# Design review: a nanobody against a Streptomyces carrier domain

The starting design is a nanobody (VHH) set against a largely helical patch of a carrier domain-containing protein from Streptomyces. Every structure and effect on binding here is a model's estimate, and none has been measured.

Target: MEDTAATASAPAERVRKVLFSVLGTSVDASRVGPDTDLWDAGMDSLLSVSLLVALEDEFDVEFPDELLTRETFSSVDRITAAVGTLVER

Starting design: QVQLVESGGGLVQPGRSLRLSCAASGYTISGRWTAWYRQAPGKQRELVASIIDEGNIGYADSVKGRFTISRDNGKNTVYLQMNSLKPEDTAVYYCNVLPGRYWGQGTQVTVSS

Folding the sequences together gives this model.
């Protein structure tokens, strides 16, 4: 039981950091809120692949097939919820 | 149990075309993320094209307008049609399904006169 506090810290902030590390300067971060539709904001299939890999690395998780959907990657909120279920175990 | 087999690479002159194939077994690619990557000598592997479905396809800027990704669900196969090939397209091309998990062995594409 060494470090349980780390799993409670700001997952949405970590998701945002990964997201913008992948997008780079292609999208204005100040215009992406928690429920902003990422597909409308300029994410495409190519960026979503890069984002998936980066999220799995950041959180040390594997997305199961049922979460690999366009809906899961439609907003920071949706990604954060999906990641939250995977890190909880 | 998942296997990916890339094919269709070769040596071609600039301006010519090649069609790469990635046949998947042990995994159904319909409706899933499938992508092509390439790695040139001395460079990092880069994502070239991806497809989720016909309404969601993406390309790297360096290949837009020249490369087309497509999928034949009946054959469980993803294709990369590469037109107007340039020497900078020289690389080993890999297909990938469930991004970050399953990779093929790669197929060499060399564009040289």
């Amino acid at each position: 039981m060494e470090d349980t506090a780390a799993t409670a810290s700001a997952p949405a902030e970590r998701v945002r950091k990964v997201l913008f590390s992948v997008l780079g300067t292609s999208v204005d971060a100040s215009r992406v809120g928690p429920d902003t539709d990422l597909w409308d904001a300029g994410m495409d299939s190519l960026l979503s692949v890069s984002l998936l890999v980066a999220l799995e690395d950041e959180f040390d998780v594997e997305f199961p097939d049922e979460l690999l959907t366009r809906e899961t990657f439609s907003s920071v909120d949706r990604i954060t919820a999906a990641v939250g279920t995977l890190v909880e175990r | 149990q998942v296997q990916l087999v890339e094919s269709g690479g070769g040596l071609v002159q600039p301006g010519r075309s090649l069609r790469l194939s990635c046949a998947a077994s042990g995994y159904t690619i319909s409706g899933r993320w499938t992508a092509w990557y390439r790695q040139a000598p001395g460079k990092q592997r880069e994502l070239v094209a991806s497809i989720i479905d016909e309404g969601n396809i993406g390309y790297a800027d360096s290949v837009k307008g020249r490369f087309t990704i497509s999928r034949d669900n009946g054959k469980n196969t993803v294709y990369l049609q590469m037109n107007s090939l340039k020497p900078e397209d020289t690389a080993v091309y890999y297909c990938n399904v469930l991004p970050g998990r399953y990779w093929g062995q790669g197929t060499q594409v060399t564009v040289s006169s």

Numbering runs sequentially along each chain, without an antibody scheme. The binder's W33 in CDR1 lies against target S48, V49, L68 and T69. CDR2 meets target W39, S45 and L46, while framework L47 covers target L46 and V49. CDR3 reaches target V49, L52 and the stretch from E62 to L68.

Each step makes one swap in the incumbent, the best design so far, and only a predicted improvement is carried forward.

## 1. Y to P at position 59

The binder's Y59, in CDR2, only grazes target L46. Upon this swap, the complex is predicted to form less readily. The model cannot place the variant reliably, so contacts offer no explanation, though proline may disturb the strand here.

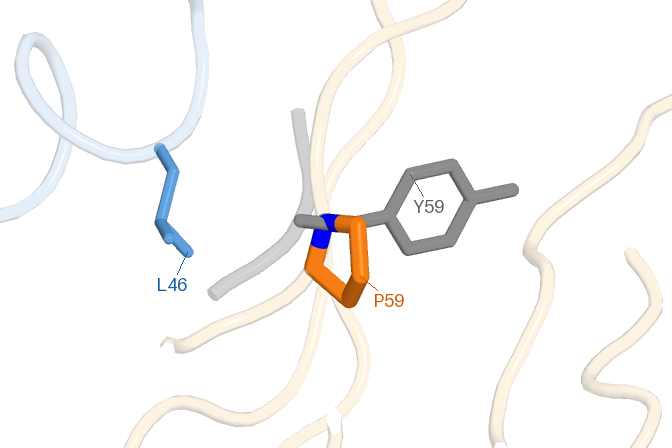
Y to P at position 59 beside target L46, with the old side chain gray, the new one orange and target residues blue. Each close-up shows one of several predicted models, with close polar atoms joined by dashes; the text counts only contacts that most of the models share.

## 2. R to M at position 101

R101, in CDR3, rests against target E62 and hydrogen-bonds to the backbone of target F63. Carrying methionine, the binder is expected to bind worse than the incumbent. No trustworthy pose emerges, but an uncharged side chain plausibly suits this acidic edge less well.

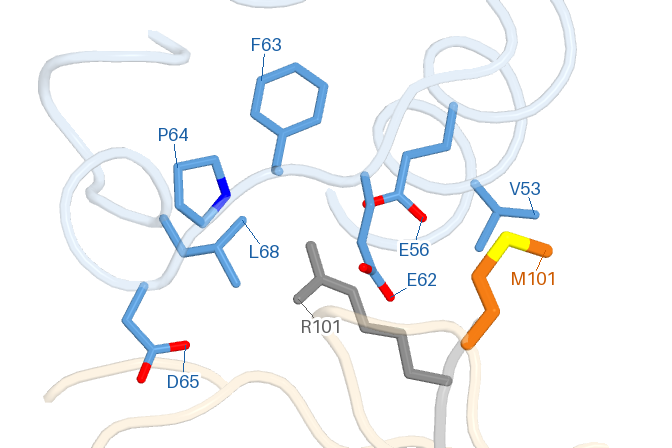
R to M at position 101, with target residues including E56, E62, F63 and D65.

## 3. G to P at position 58

G58, in CDR2, skims target D44, S45 and L46. In the prediction, proline appears to be neutral. Its ring settles against target L46 and binder Y102 gains a hydrogen bond to target D65, while binder W33 and L47 lose target V49. These changes may cancel.

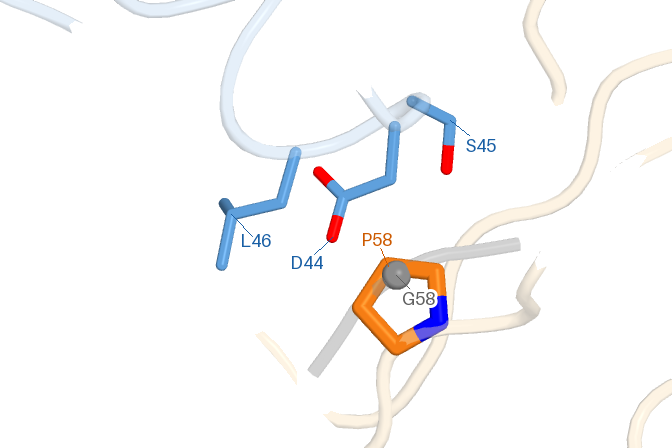
G to P at position 58, near target D44, S45 and L46.

## 4. S to A at position 50

The binder's S50, in CDR2, hydrogen-bonds to target S45 and the backbone of S45 and L46. With alanine in place, the modelled binder appears to match the incumbent. The methyl group nestles against target L46 and V49, so nonpolar contact may make up for the lost hydrogen bonds.

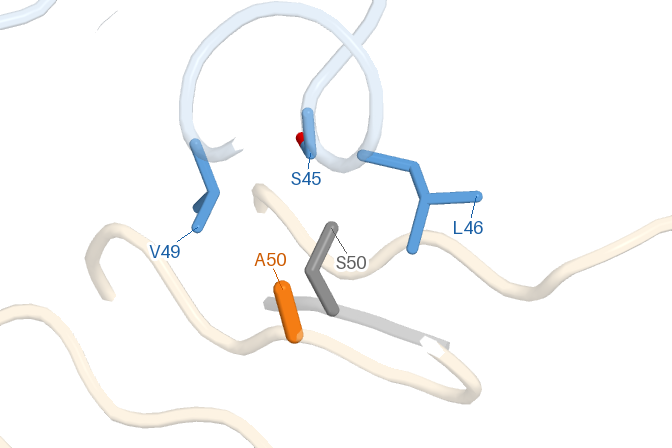
S to A at position 50, facing target S45, L46 and V49.

## 5. E to D at position 54

E54, in CDR2, makes no lasting contact with the target. What aspartate does to predicted binding is improve it greatly, and this variant becomes the incumbent.

D54 forms a salt bridge with target R70. Binder Y27 and R32 also gain contact with target D65, although W33 gives up its hydrogen bond to target S48. The shorter side chain probably holds its charge where the arginine can meet it, helping the neighboring loop settle.

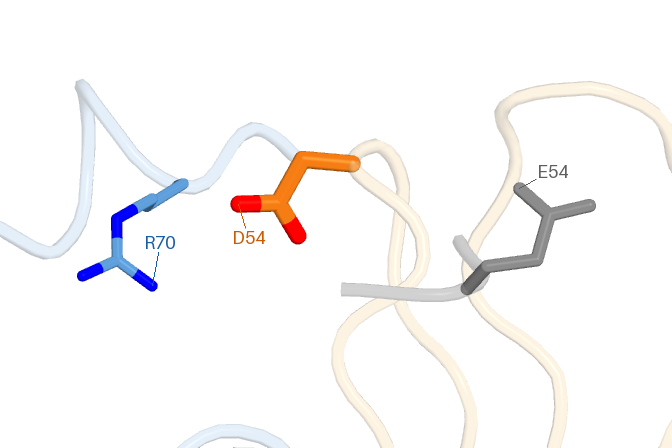
E to D at position 54 beside target R70, with the old binder laid onto the new pose.

## 6. S to D at position 50

In the incumbent, S50 still hydrogen-bonds to target S45 and L46. Should the binder carry aspartate here, its predicted affinity will fall sharply. D50 touches target S45 without those bonds, and binder Y27 and R32 lose contact with target D65. Since alanine is tolerated, the likely problem is a larger, charged group in a tight space.

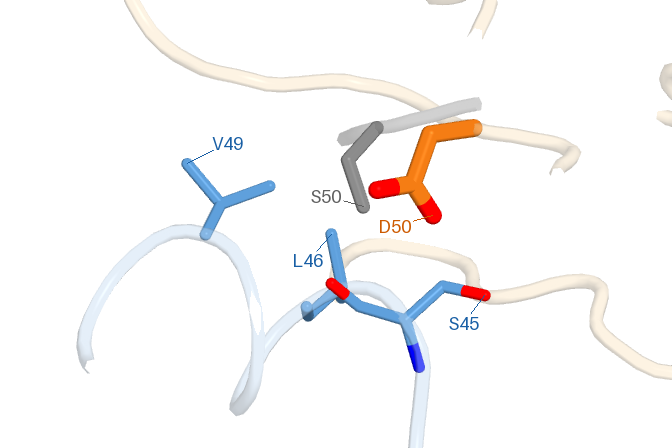
S to D at position 50, facing target S45, L46 and V49.

## 7. W to Y at position 33

W33 now lies among target S48, V49, L52, L68, T69 and F73, and hydrogen-bonds to the L68 backbone. Upon the swap, the complex is predicted to form far less readily. Tyrosine hydrogen-bonds to target S48 but loses L52, T69, F73 and the backbone bond. Its smaller ring seems unable to fill this mostly hydrophobic pocket.

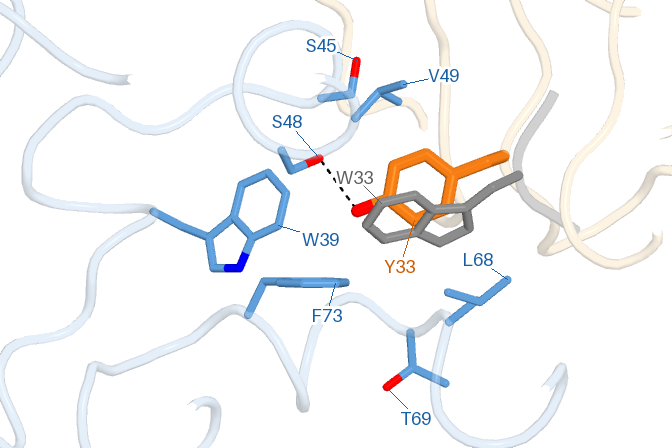
W to Y at position 33, with target residues including S48, V49, L68, T69 and F73.

## 8. D to R at position 54

D54 holds the salt bridge to target R70. Carrying arginine instead, the binder is expected to bind much worse than the incumbent. R54 finds no stable partner, binder D53 leaves target T69, and Y27 leaves target D65. The lost bridge, perhaps with repulsion from R70, is the likely cause.

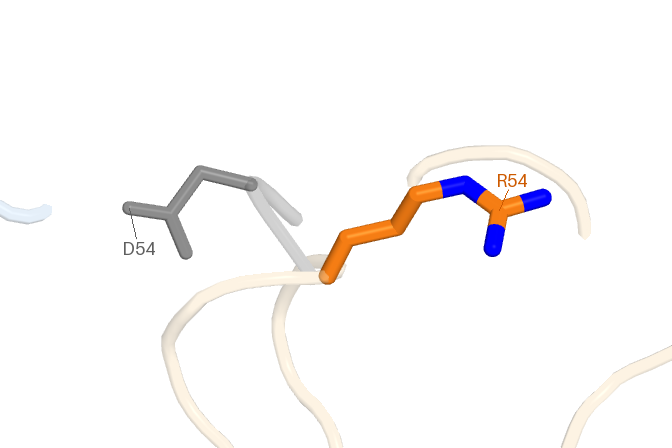
D to R at position 54, with the old binder laid onto the new pose and no target residue near enough to draw.

## 9. I to T at position 57

I57, in CDR2, brushes target S45. In the prediction, threonine appears to boost binding, and the swap is carried forward. T57 touches target S45 just as lightly, so the contacts do not explain the gain.

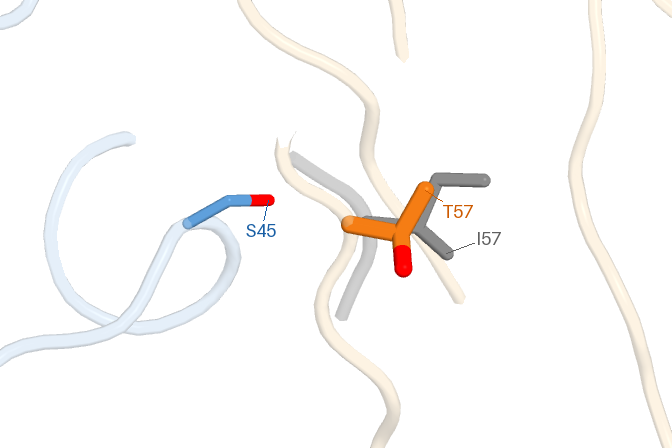
I to T at position 57, near target S45.

## 10. G to I at position 100

G100, in CDR3, has no consistent partner on the target. With isoleucine in place, the modelled binder appears to underperform the incumbent. I100 finds no partner either, leaving the loss unexplained by contacts. The loop may need a backbone shape that glycine adopts more easily.

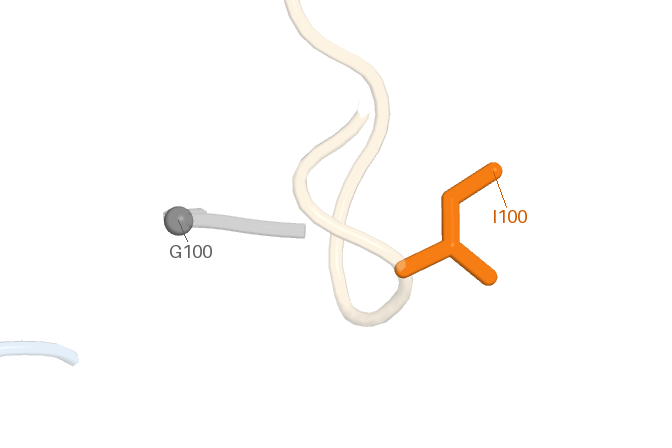
G to I at position 100, with the old binder laid onto the new pose and no target residue near enough to draw.

## 11. P to G at position 99

P99, in CDR3, leans on target L52. The computed effect of glycine is to improve binding, making this variant the incumbent. G99 only skims target F63, D65 and L68, but binder R101 gains a hydrogen bond to the backbone of target V61. Removing proline's constraint may let the loop seat better.

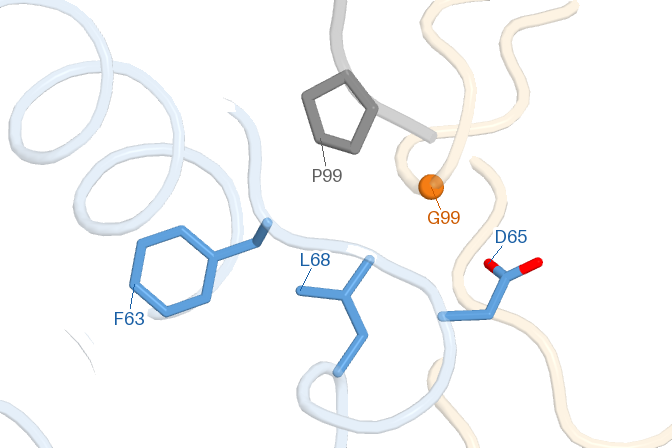
P to G at position 99 near target F63, D65 and L68, with the old binder laid onto the new pose.

## 12. I to A at position 52

The binder's I52, in CDR2, sits against target W39. Should it become alanine, affinity is predicted to drop steeply. A52 merely grazes target S45. Binder W33 picks up target W39 and S45 while losing L52, and Y27 loses target D65. Isoleucine's bulk probably both covers W39 and keeps W33 in position.

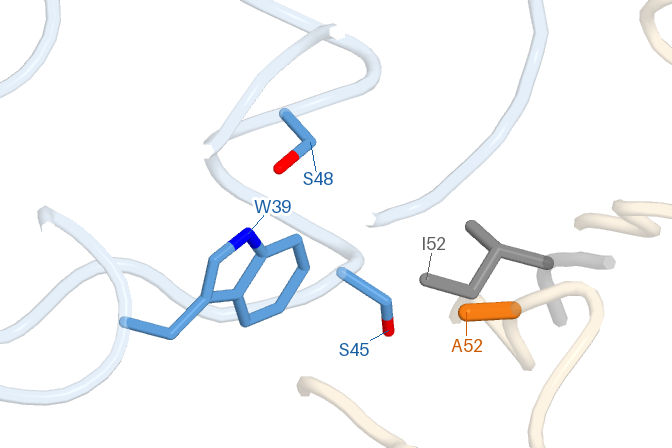
I to A at position 52, with target W39, S45 and S48.

## 13. W to H at position 33

W33 spans the pocket from target S48 to F73. Upon the swap to histidine, the modelled complex forms far less readily. H33 keeps the hydrogen bond to the target L68 backbone but otherwise rests only against T69. Together with tyrosine, this suggests that a hydrogen bond cannot replace tryptophan's broad nonpolar surface.

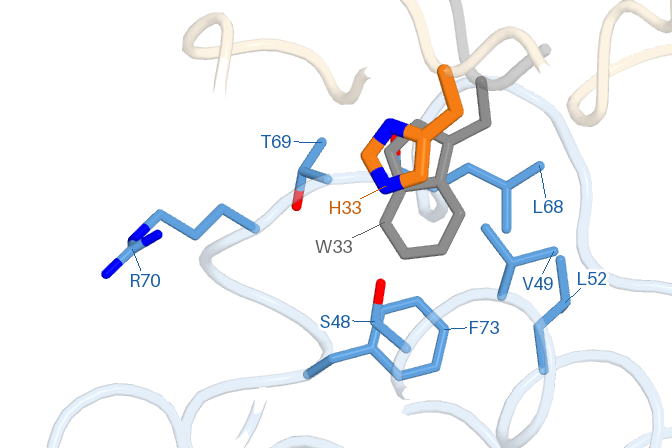
W to H at position 33, with target residues including V49, L52, L68, T69 and F73.

## 14. Y to H at position 27

Y27, in CDR1, touches and hydrogen-bonds to target D65. Carrying histidine, the binder is predicted to bind worse than the incumbent. H27 makes no durable contact, and binder W33 loses target L52. Histidine is probably too short to reach where tyrosine's hydroxyl does.

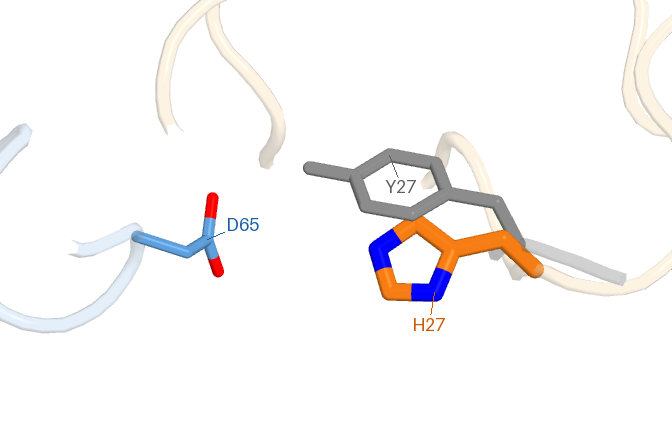
Y to H at position 27, near target D65.

## 15. I to V at position 51

I51, in CDR2, makes only glancing contact with target S45. In the model, valine appears to be neutral. It keeps the same faint contact, so the missing carbon seems to matter little to the interface.

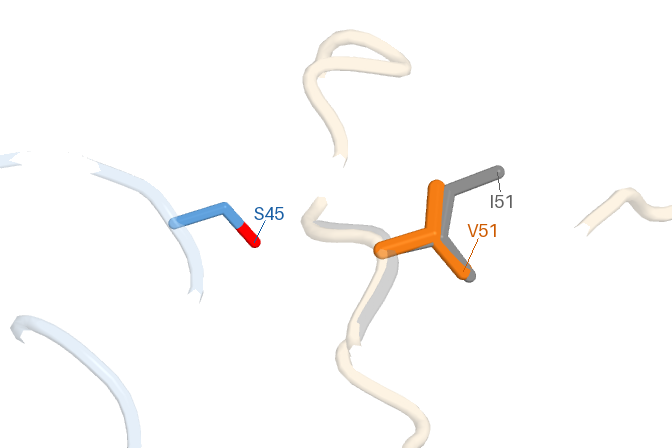
I to V at position 51, near target S45.

## 16. R to N at position 32

R32, in CDR1, forms a salt bridge with target D65. With asparagine in place, the binder is expected to underperform the incumbent. N32 still touches D65 but cannot pair with its charge, which likely explains the loss.

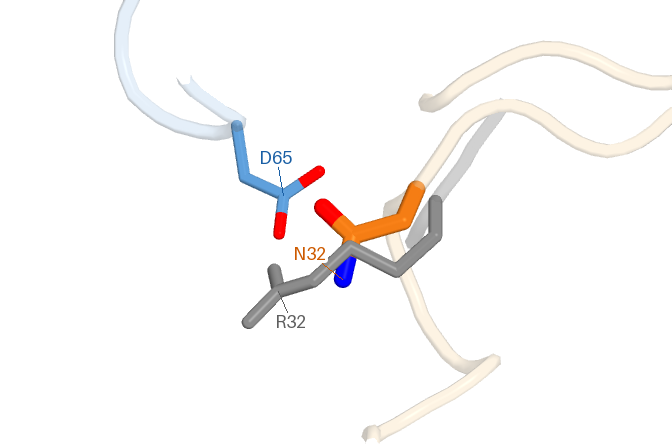
R to N at position 32, beside target D65.

## 17. G to A at position 99

G99 lies lightly over target F63, D65 and L68. What alanine does to predicted binding is essentially nothing, so glycine stays. A99 fits against target D65. This suggests that the earlier gain comes from removing proline rather than from anything unique to glycine.

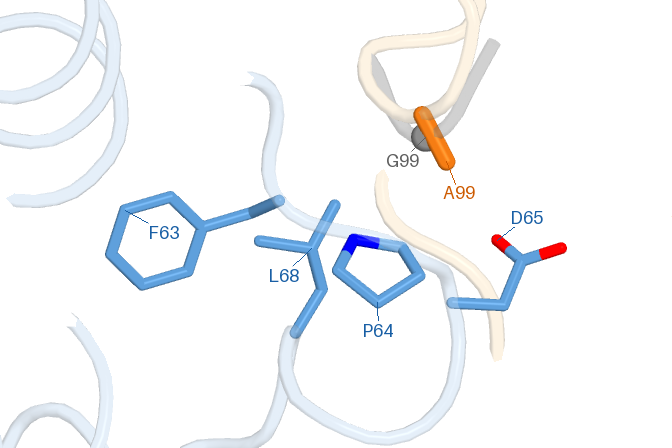
G to A at position 99, with target F63, P64, D65 and L68.

## The resulting design

The best design carries E to D at position 54, I to T at position 57 and P to G at position 99. It is predicted to bind far better than the start, with a confidently modelled interface.

Final design: QVQLVESGGGLVQPGRSLRLSCAASGYTISGRWTAWYRQAPGKQRELVASIIDDGNTGYADSVKGRFTISRDNGKNTVYLQMNSLKPEDTAVYYCNVLGGRYWGQGTQVTVSS

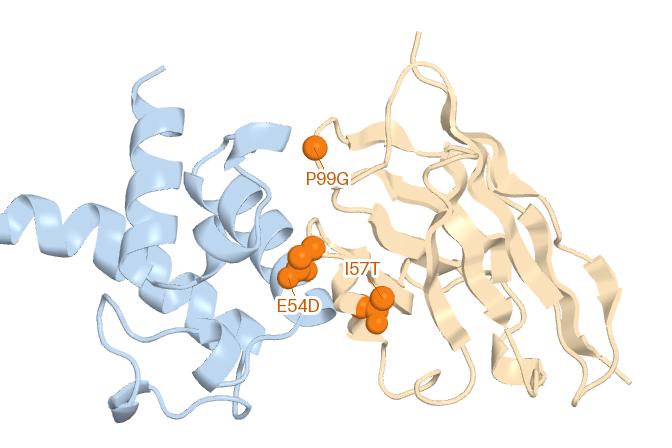
The whole final complex, with the target pale blue, the binder pale orange and side chains that differ from the start as orange spheres.

## What this target wants

The predictions favor a hydrophobic center with matched charges around it. Tryptophan at binder position 33 fills the pocket lined by target V49, L52, L68 and F73, and isoleucine at 52 covers target W39. Binder L47 and L98 add nonpolar contact, though neither is varied here.

At the rim, the model prefers aspartate at 54 for target R70, and tyrosine at 27 and arginine at 32 for target D65. Arginine at 101 pairs with target E56 and E62. Position 50 suits a small, uncharged residue, 99 glycine or alanine, and 100 glycine over isoleucine. Threonine is favored at 57 for reasons that remain unclear.

The predictions argue most strongly against smaller side chains at 33 or 52, aspartate at 50 and arginine at 54. They also disfavor proline at 59 or 99, histidine at 27, and removing the positive charge at 32 or 101.